Designing an antibody Fv against archaeal Alba

The target was Alba, a DNA- and RNA-binding protein from Archaea. Its site was mostly helical, with hydrophobic side chains flanked by charged ones.

Target: MAEVVESKEDENKKSGLQTIYVGTKPLIRYVMAAIALYLNERPNKLKIAARGRAISRAVDVAEVLRTLYLKGILDVEDVKIHTDRIEDKKSPGKTDRVSSMEILLRKKEEVLQRKQS

Starting Fv: VH: EVQLQESGPSLVKPSQTLSLTCSVTGDEISGGIWSWIRKFPGNKLEYMGYIYHHDPAYYHPSLKSRISITRDTSKNQHYLQLSSVTTEDTATYYCANLPLAYWGEGTLVTVSA VL: DIVLTQSPATLSVTPGDSVSLSCRASQSDTVFFHWYQQKSHESPRLLIKYVNILESGIPSRFSGSGSGTDFTLSINSVETEDFGMYFCQQFDEDHSTFGGGTKLEIK

Computed backbone of the complex, before any changes:
């Protein structure tokens, strides 16, 4: 049922799934955005996404969050890779293939309980 | 465990270039943001700048004309150069990561004729 | 530039007292506000990150609070090992500034 599939995706949005799209800005901008999002909204999950050359930066963002900025709070749950198709700037109507990555960060189980604090 | 250690001269003459090395163990510098901070006599801290390998380095505006922060990922080191030093650059210099959770031991650099 | 003003400059207390250290920012509301301790002949140590999150390994007698431009570090029942300098820091985009420090000393 389409409603069941939409309910599951809506449930993910309600559980706080948000995406940081990493591009060409300095690493710290993405890291600060992720930290602010976490602290202001306290989502259970946070996604870091990037295409092409930005993938390396996205991995760095996820790793500094996991090991430094939000150490003990977030962990990497899943990594998905994909090929996206984008319009070729030189040949309108044609698409180029580009690698993409999504890194899913999730609250550690211990953080979900008040007994941690 | 991540450990940072500063090295370089403890005495530098005015007008020379101060050059310091930060050696990092327990982590690879290519994935992080690495900083220099100094503490003046009188306990004033100044954030000097940072480097991340995919970005241009950031420098404090008051130092921008004289400072360079660079790195060598094969040696797992990052470097501070501060040109045209004066006695007012006498301070203890620290390297650290960002968000300043790991600090080196600090090295006192005296600028004196 | 953002100026961080710490008060008092010196705070003299007896072990067991509870104290609060103030840091006021000249502008900006941010969650990127941190507290550090520096004892004699040691490097600074991060105590509190993001206003109120205790760094791993830091005793629970330390806590942080604040919002807007006014921030506080609290030490509940000061111990002899807590004497030293305390600095606040604000990290605004690619700028970082430190307060002038508060010296916590034995009465």
């Amino acid at each position: 049922m389409a409603e069941v599939v939409e309910s599951k995706e809506d449930e993910n949005k309600k559980s706080g799934l948000q995406t940081i799209y990493v591009g060409t800005k300095p690493l710290i901008r993405y890291v600060m955005a992720a930290i602010a999002l976490y602290l202001n909204e306290r989502p259970n999950k946070l996604k870091i996404a990037a295409r092409g050359r930005a993938i390396s930066r996205a991995v760095d963002v996820a790793e500094v969050l996991r090991t430094l900025y939000l150490k003990g709070i977030l962990d990497v749950e899943d990594v998905k890779i994909h090929t996206d198709r984008i319009e070729d700037k030189k040949s309108p109507g044609k698409t180029d293939r580009v690698s993409s990555m999504e890194i899913l960060l999730r609250k550690k189980e211990e953080v979900l309980q008040r007994k941690q604090s | 465990e991540v450990q940072l250690q500063e090295s370089g001269p403890s005495l530098v003459k005015p007008s020379q270039t101060l050059s310091l090395t930060c050696s990092v163990t327990g982590d690879e510098i290519s994935g992080g943001i690495w900083s220099w901070i100094r503490k003046f006599p009188g306990n004033k801290l100044e954030y000097m700048g940072y480097i991340y390998h995919h970005d241009p380095a950031y420098y404090h505006p008051s130092l921008k004309s004289r400072i360079s922060i660079t790195r060598d990922t094969s040696k797992n080191q990052h470097y501070l150069q501060l040109s045209s030093v004066t006695t007012e650059d006498t301070a203890t210099y620290y390297c650290a990561n960002l968000p300043l959770a790991y600090w080196g031991e600090g090295t006192l650099v005296t600028v004196s004729a | 530039d953002i100026v961080l003003t710490q008060s008092p400059a010196t705070l003299s207390v007896t072990p067991g007292d509870s104290v609060s250290l103030s840091c006021r920012a000249s502008q900006s509301d941010t969650v990127f506000f941190h507290w550090y301790q520096q004892k004699s002949h040691e490097s600074p140590r991060l105590l509190i990150k993001y206003v109120n999150i205790l760094e791993s390994g830091i005793p629970s007698r330390f806590s942080g609070s604040g919002s807007g431009t006014d921030f506080t570090l609290s030490i509940n029942s000061v111990e002899t090992e807590d004497f030293g300098m305390y600095f606040c820091q604000q990290f605004d985009e690619d700028h970082s500034t430190f307060g002038g420090g508060t010296k916590l000393e034995i009465k």

Numbering is sequential along each chain. Binder residues are marked heavy or light; unmarked residues are Alba's. The site included L27, I28, M32, I35, L39, L68 and Y69, along with the charged R29, R57, D60 and K71.

None of these antibodies was made or assayed, so all structures and binding effects are predictions. Each design was compared with the template, the best sequence up to that point.

1. Heavy P99->I replaced a CDR-H3 proline that rested against L68 and Y69. The design ranked level with the template and was not kept. Isoleucine touched only Y69, suggesting that proline's ring was not essential here.

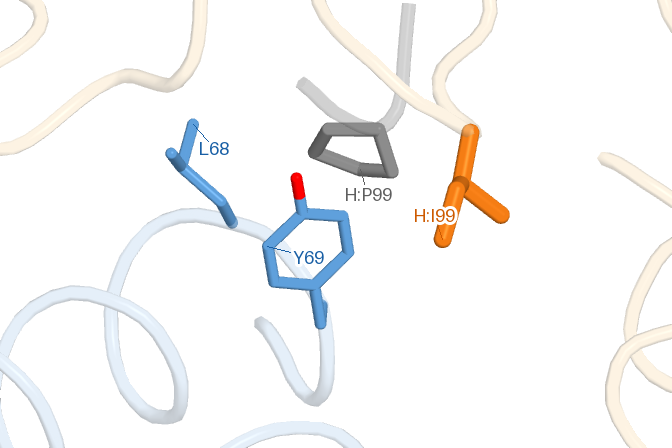
Heavy P99->I beside L68 and Y69, with the old side chain gray, the new one orange and target residues blue. Here and below, any dashes link polar atoms that lie close in one sampled model; the text follows the consensus of the predictions, so the two can differ.

2. In heavy N97->M + heavy P99->K + light E93->R, the asparagine had grazed L68, the proline had met L68 and Y69, and the glutamate had formed a salt bridge with R29. Predicted binding hardly changed, and the template stayed. Methionine made no lasting contact, lysine lay against Y69 and arginine against R29. Tolerance of a charge reversal suggested that this salt bridge contributed little.

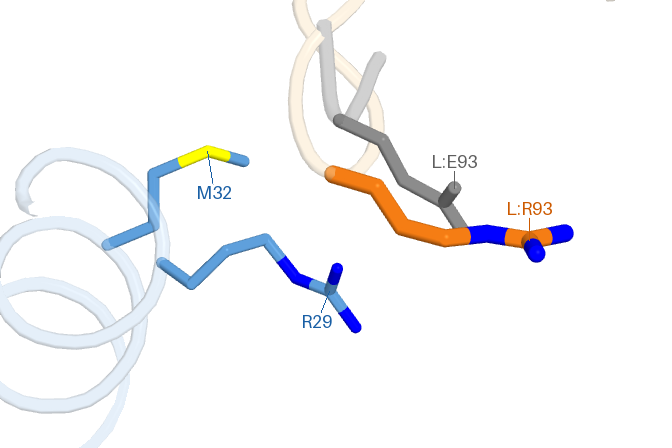
Light E93->R near R29 and M32.

3. Heavy Y52->F removed the hydroxyl from a CDR-H2 tyrosine that touched L27 and hydrogen-bonded to D60. This was predicted to improve binding and became the template. Phenylalanine kept L27 and reached V64, without the hydrogen bond. A plain aromatic ring may suit these hydrophobic neighbors better, since a hydroxyl must repay the cost of shedding water.

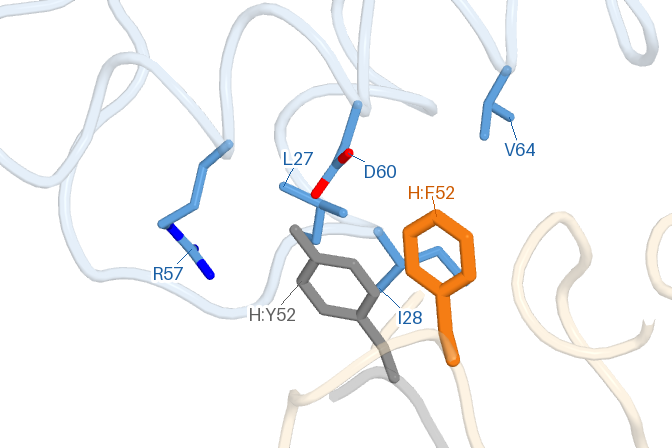
Heavy Y52->F among L27, I28, R57, D60 and V64.

4. Heavy L98->V + heavy P99->Y + light F91->W altered a leucine whose backbone hydrogen-bonded to Y69, a proline against Y69 and a phenylalanine against M32. The calculation showed no real preference, so none was retained. Valine met L68 and Y69 without the hydrogen bond, tyrosine met Y69, and tryptophan spanned I28 and M32. Broader hydrophobic contact brought no evident net benefit.

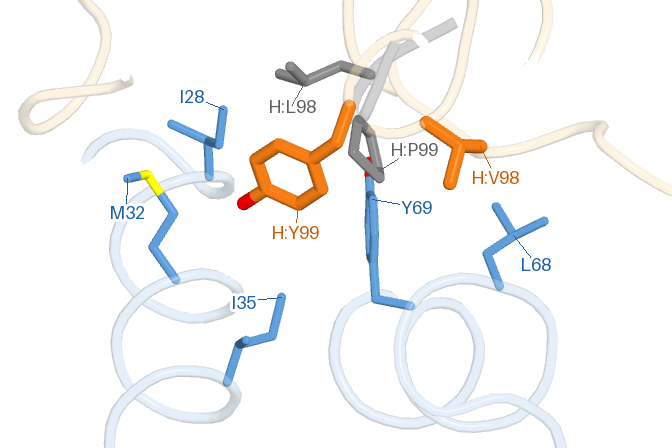
Heavy P99->Y and heavy L98->V with I28, M32, I35, L68 and Y69.

5. Before heavy Y50->I + heavy F52->Y + light D92->G, the tyrosine touched I28, the phenylalanine touched L27 and V64, and the aspartate had no stable partner. The combination was computed to be unfavorable and was dropped. Both heavy positions kept their neighbors, and glycine brushed M32. The restored hydroxyl made no hydrogen bond to D60, a plausible cost given design 3, though the other replacements may have contributed.

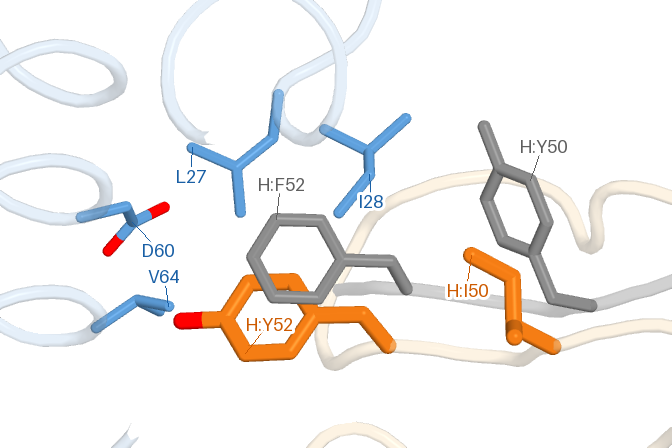
Heavy F52->Y and heavy Y50->I near L27, I28, D60 and V64.

6. Heavy G32->N + heavy H54->R + heavy L98->G changed a glycine just reaching L68, a histidine with no lasting contact and the leucine whose backbone bonded to Y69. This design ranked better, and all three were carried forward. Arginine formed a salt bridge with D60, while asparagine only skimmed L68 and glycine Y69. Heavy 98 lost its hydrogen bond, but light Y50 regained one to the Y69 backbone. Pairing the acidic D60 with a long cation is an attractive explanation, although no design isolated it.

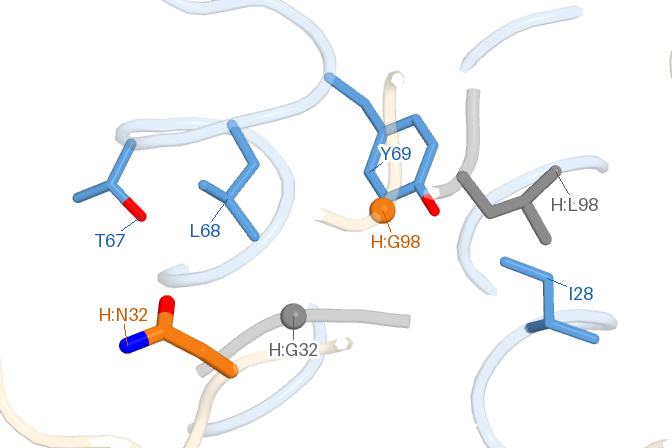
Heavy L98->G and heavy G32->N with I28, T67, L68 and Y69.

7. Light V31->K + light F91->E + light D92->N replaced a valine against L39, a phenylalanine against M32 and an aspartate at the fringe of M32. The calculation favored the set, making it the new template. Lysine grazed A36, glutamate had no steady partner, and asparagine still brushed M32. Light F32 extended to L39, taking over the valine's contact. With hydrophobic contact also lost, these changes did not clearly explain the gain.

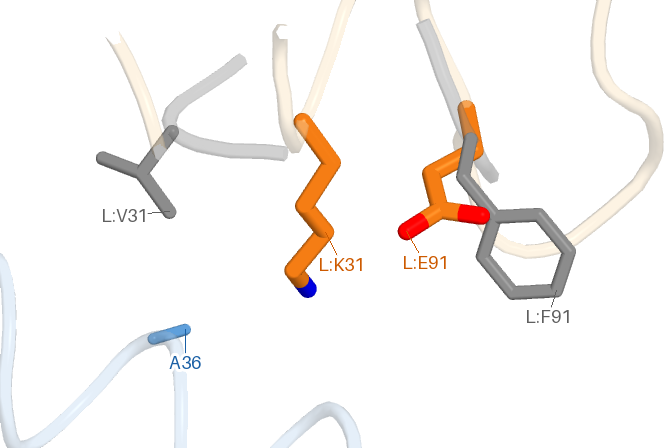
Light V31->K and light F91->E near A36, with the old binder laid onto the new pose.

8. Heavy R54->M + heavy Y102->R + light Y50->L involved an arginine bonded to S56 and D60, a tyrosine hydrogen-bonded to K71, and a tyrosine that lay across I35, L39 and Y69 while bonding to the Y69 backbone. These replacements were expected to hurt binding and were discarded. Methionine and the new arginine found no stable partners; leucine kept only I35 and Y69. The lost polar interactions probably outweighed new backbone hydrogen bonds elsewhere, but their individual costs could not be separated.

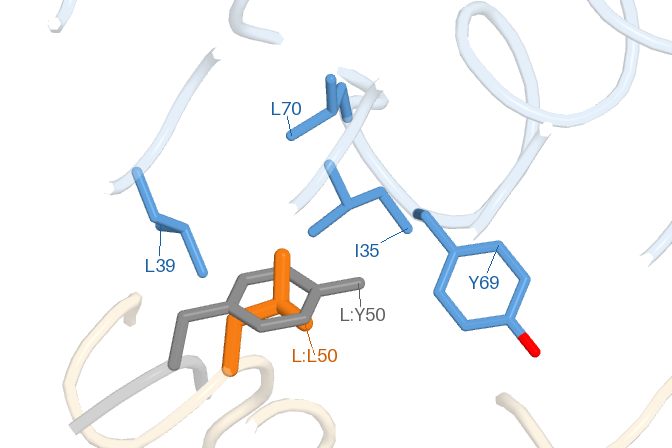
Light Y50->L beside I35, L39, Y69 and L70.

9. Light E93->A shortened the CDR-L3 glutamate, which in this template leaned on R29 without a salt bridge. The ranking barely moved, and the template stood. Alanine left R29 and only brushed M32, again suggesting that the negative charge was dispensable.

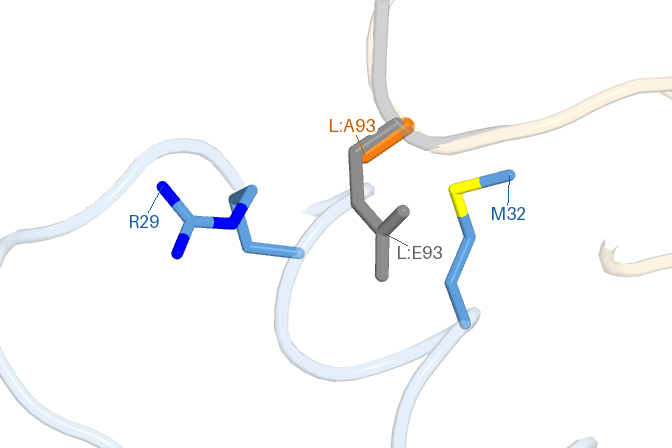
Light E93->A with R29 and M32.

10. Light F32->L exchanged the CDR-L1 ring that covered M32, I35, A36 and L39. The effect was computed to be neutral, and leucine was not adopted. It kept M32 and I35 alone, so a smaller hydrophobic side chain on that pair appeared sufficient.

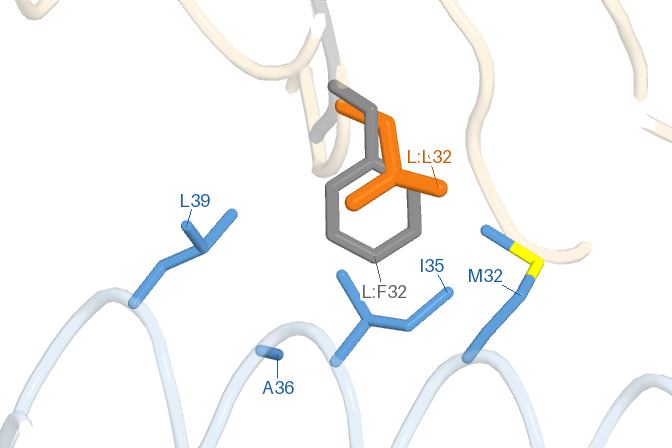
Light F32->L against M32, I35, A36 and L39.

11. Heavy A101->N + light F32->L + light E93->A took in an alanine with no steady contact, the same broad ring and the glutamate beside R29. No appreciable change in binding was predicted, leaving the template in place. Asparagine stayed unengaged, leucine held M32 and I35, and alanine touched R29. Light K31 reached L39 and light D94 formed a salt bridge with R29, so neighbors may have compensated.

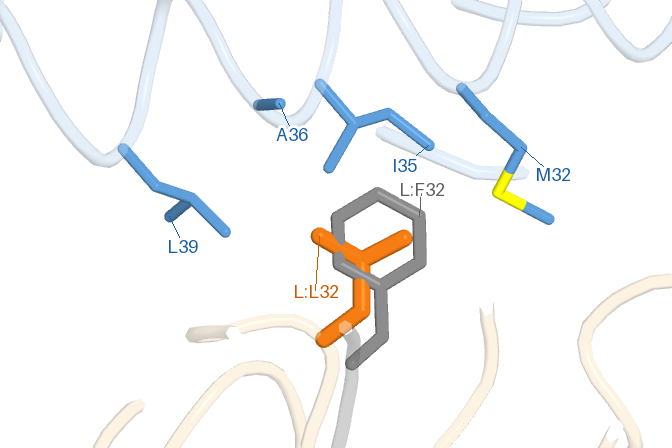
Light F32->L, as part of the combination, with M32, I35, A36 and L39.

12. In heavy A57->T + light T30->D + light E93->A, only the glutamate had a regular partner, R29. This design ranked about the same and was set aside. Threonine and the new aspartate made no lasting contacts, which probably limited their influence. Alanine touched R29, and light D94 again paired with that arginine.

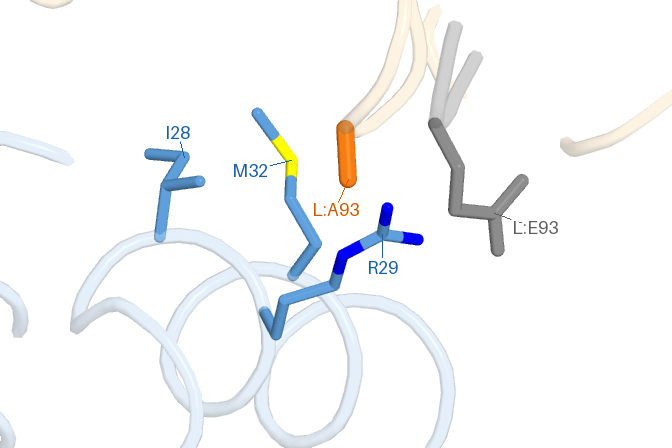
Light E93->A near I28, R29 and M32.

13. Heavy F52->I + light K49->P + light Y50->S replaced the ring against L27 and D60, a framework lysine skimming K71, and the tyrosine on I35, L39 and Y69. The design was strongly disfavored by the calculation and was rejected. It could not be placed reliably on Alba, so no new contacts could be read. Losing both rings may have removed key packing, and proline may have distorted the backbone leading into CDR-L2.

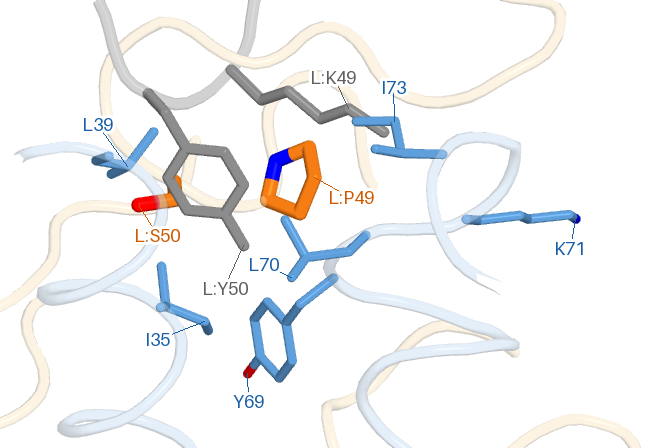
Light Y50->S and light K49->P with I35, L39, Y69, L70, K71 and I73.

14. Heavy I33->Y + heavy R54->K + light Y50->F changed an isoleucine touching L27 and Y69, the arginine bonded to S56 and D60, and the tyrosine bonded to the Y69 backbone. The set was predicted to impair binding and was not kept. The new tyrosine met I28 and V64 instead, lysine kept D60 but lost S56, and phenylalanine held I35 and L39 but lost Y69. Heavy D55 also lost its salt bridge with R57. Added bulk at heavy 33 or the missing polar bonds could have been responsible.

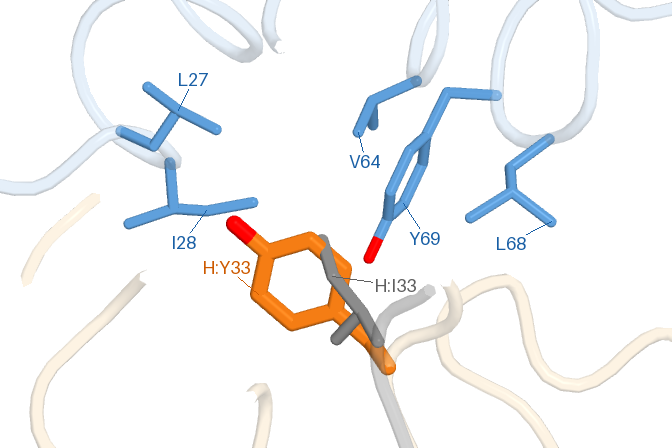
Heavy I33->Y among L27, I28, V64, L68 and Y69.

15. Heavy I29->V trimmed a CDR-H1 residue with no steady target contact. It was expected neither to help nor to hurt, and the template remained. Valine also stayed clear of Alba, which likely explains why this conservative replacement mattered little.

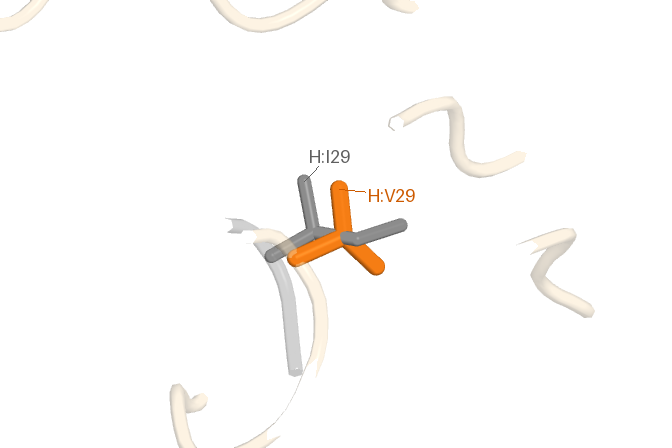
Heavy I29->V, with no target residue close enough to be drawn.

16. Heavy G31->S + heavy P99->I + light E93->G altered a glycine grazing V64, the proline against L68 and Y69, and the glutamate against R29. This design ranked far worse and was dropped. Serine brushed T67, isoleucine kept both partners, and the new glycine left R29 to skim I28 and M32. These small shifts did not explain so large a loss. Heavy I99 had been tolerated on the starting template, and adding or removing a glycine may have changed a loop's preferred shape.

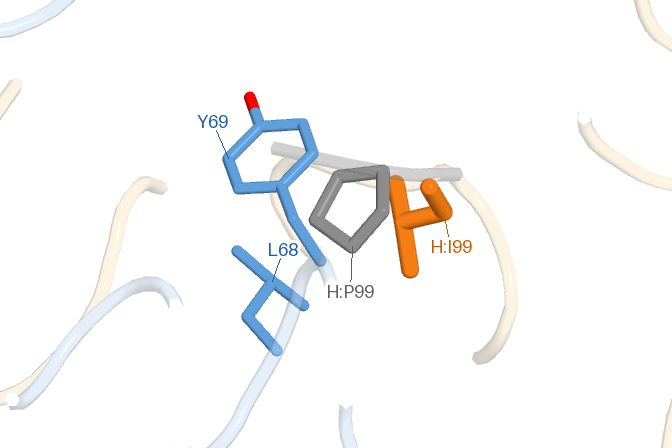
Heavy P99->I, as part of the combination, with L68 and Y69.

The best overall was design 7, which ranked far better than the start, with a confidently predicted interface. It carried heavy G32->N + heavy Y52->F + heavy H54->R + heavy L98->G + light V31->K + light F91->E + light D92->N.

Final Fv: VH: EVQLQESGPSLVKPSQTLSLTCSVTGDEISGNIWSWIRKFPGNKLEYMGYIFHRDPAYYHPSLKSRISITRDTSKNQHYLQLSSVTTEDTATYYCANGPLAYWGEGTLVTVSA VL: DIVLTQSPATLSVTPGDSVSLSCRASQSDTKFFHWYQQKSHESPRLLIKYVNILESGIPSRFSGSGSGTDFTLSINSVETEDFGMYFCQQENEDHSTFGGGTKLEIK

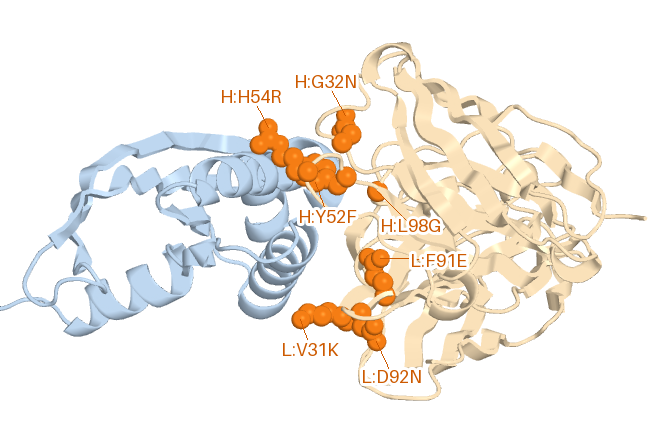
The final complex, with Alba pale blue, the Fv pale orange and side chains that differ from the start as orange spheres.

The predictions favored hydrophobic cover for Alba's helices, supported by well-placed polar bonds. Phenylalanine at heavy 52, beside L27, was the only improvement isolated as a single replacement. The favored design also placed arginine at heavy 54 for D60 and S56, aspartate at heavy 55 for R57 and the L27 backbone, and tyrosine at light 50 to cover I35 and L39 and bond to the Y69 backbone. Heavy I33, Y50 and P99 and light I53 added packing around L27, I28, L68, Y69 and I73, while heavy Y102 bonded to K71.

At light 32, either phenylalanine or leucine served against M32 and I35, and light 93 did not need a negative charge. The calculations argued against restoring the hydroxyl at heavy 52 and against combinations that replaced light Y50 or heavy R54. They also counseled caution with added bulk at heavy 33, proline at light 49, and losing glycine at heavy 31 or introducing it at light 93, although each of those was tried only alongside other replacements.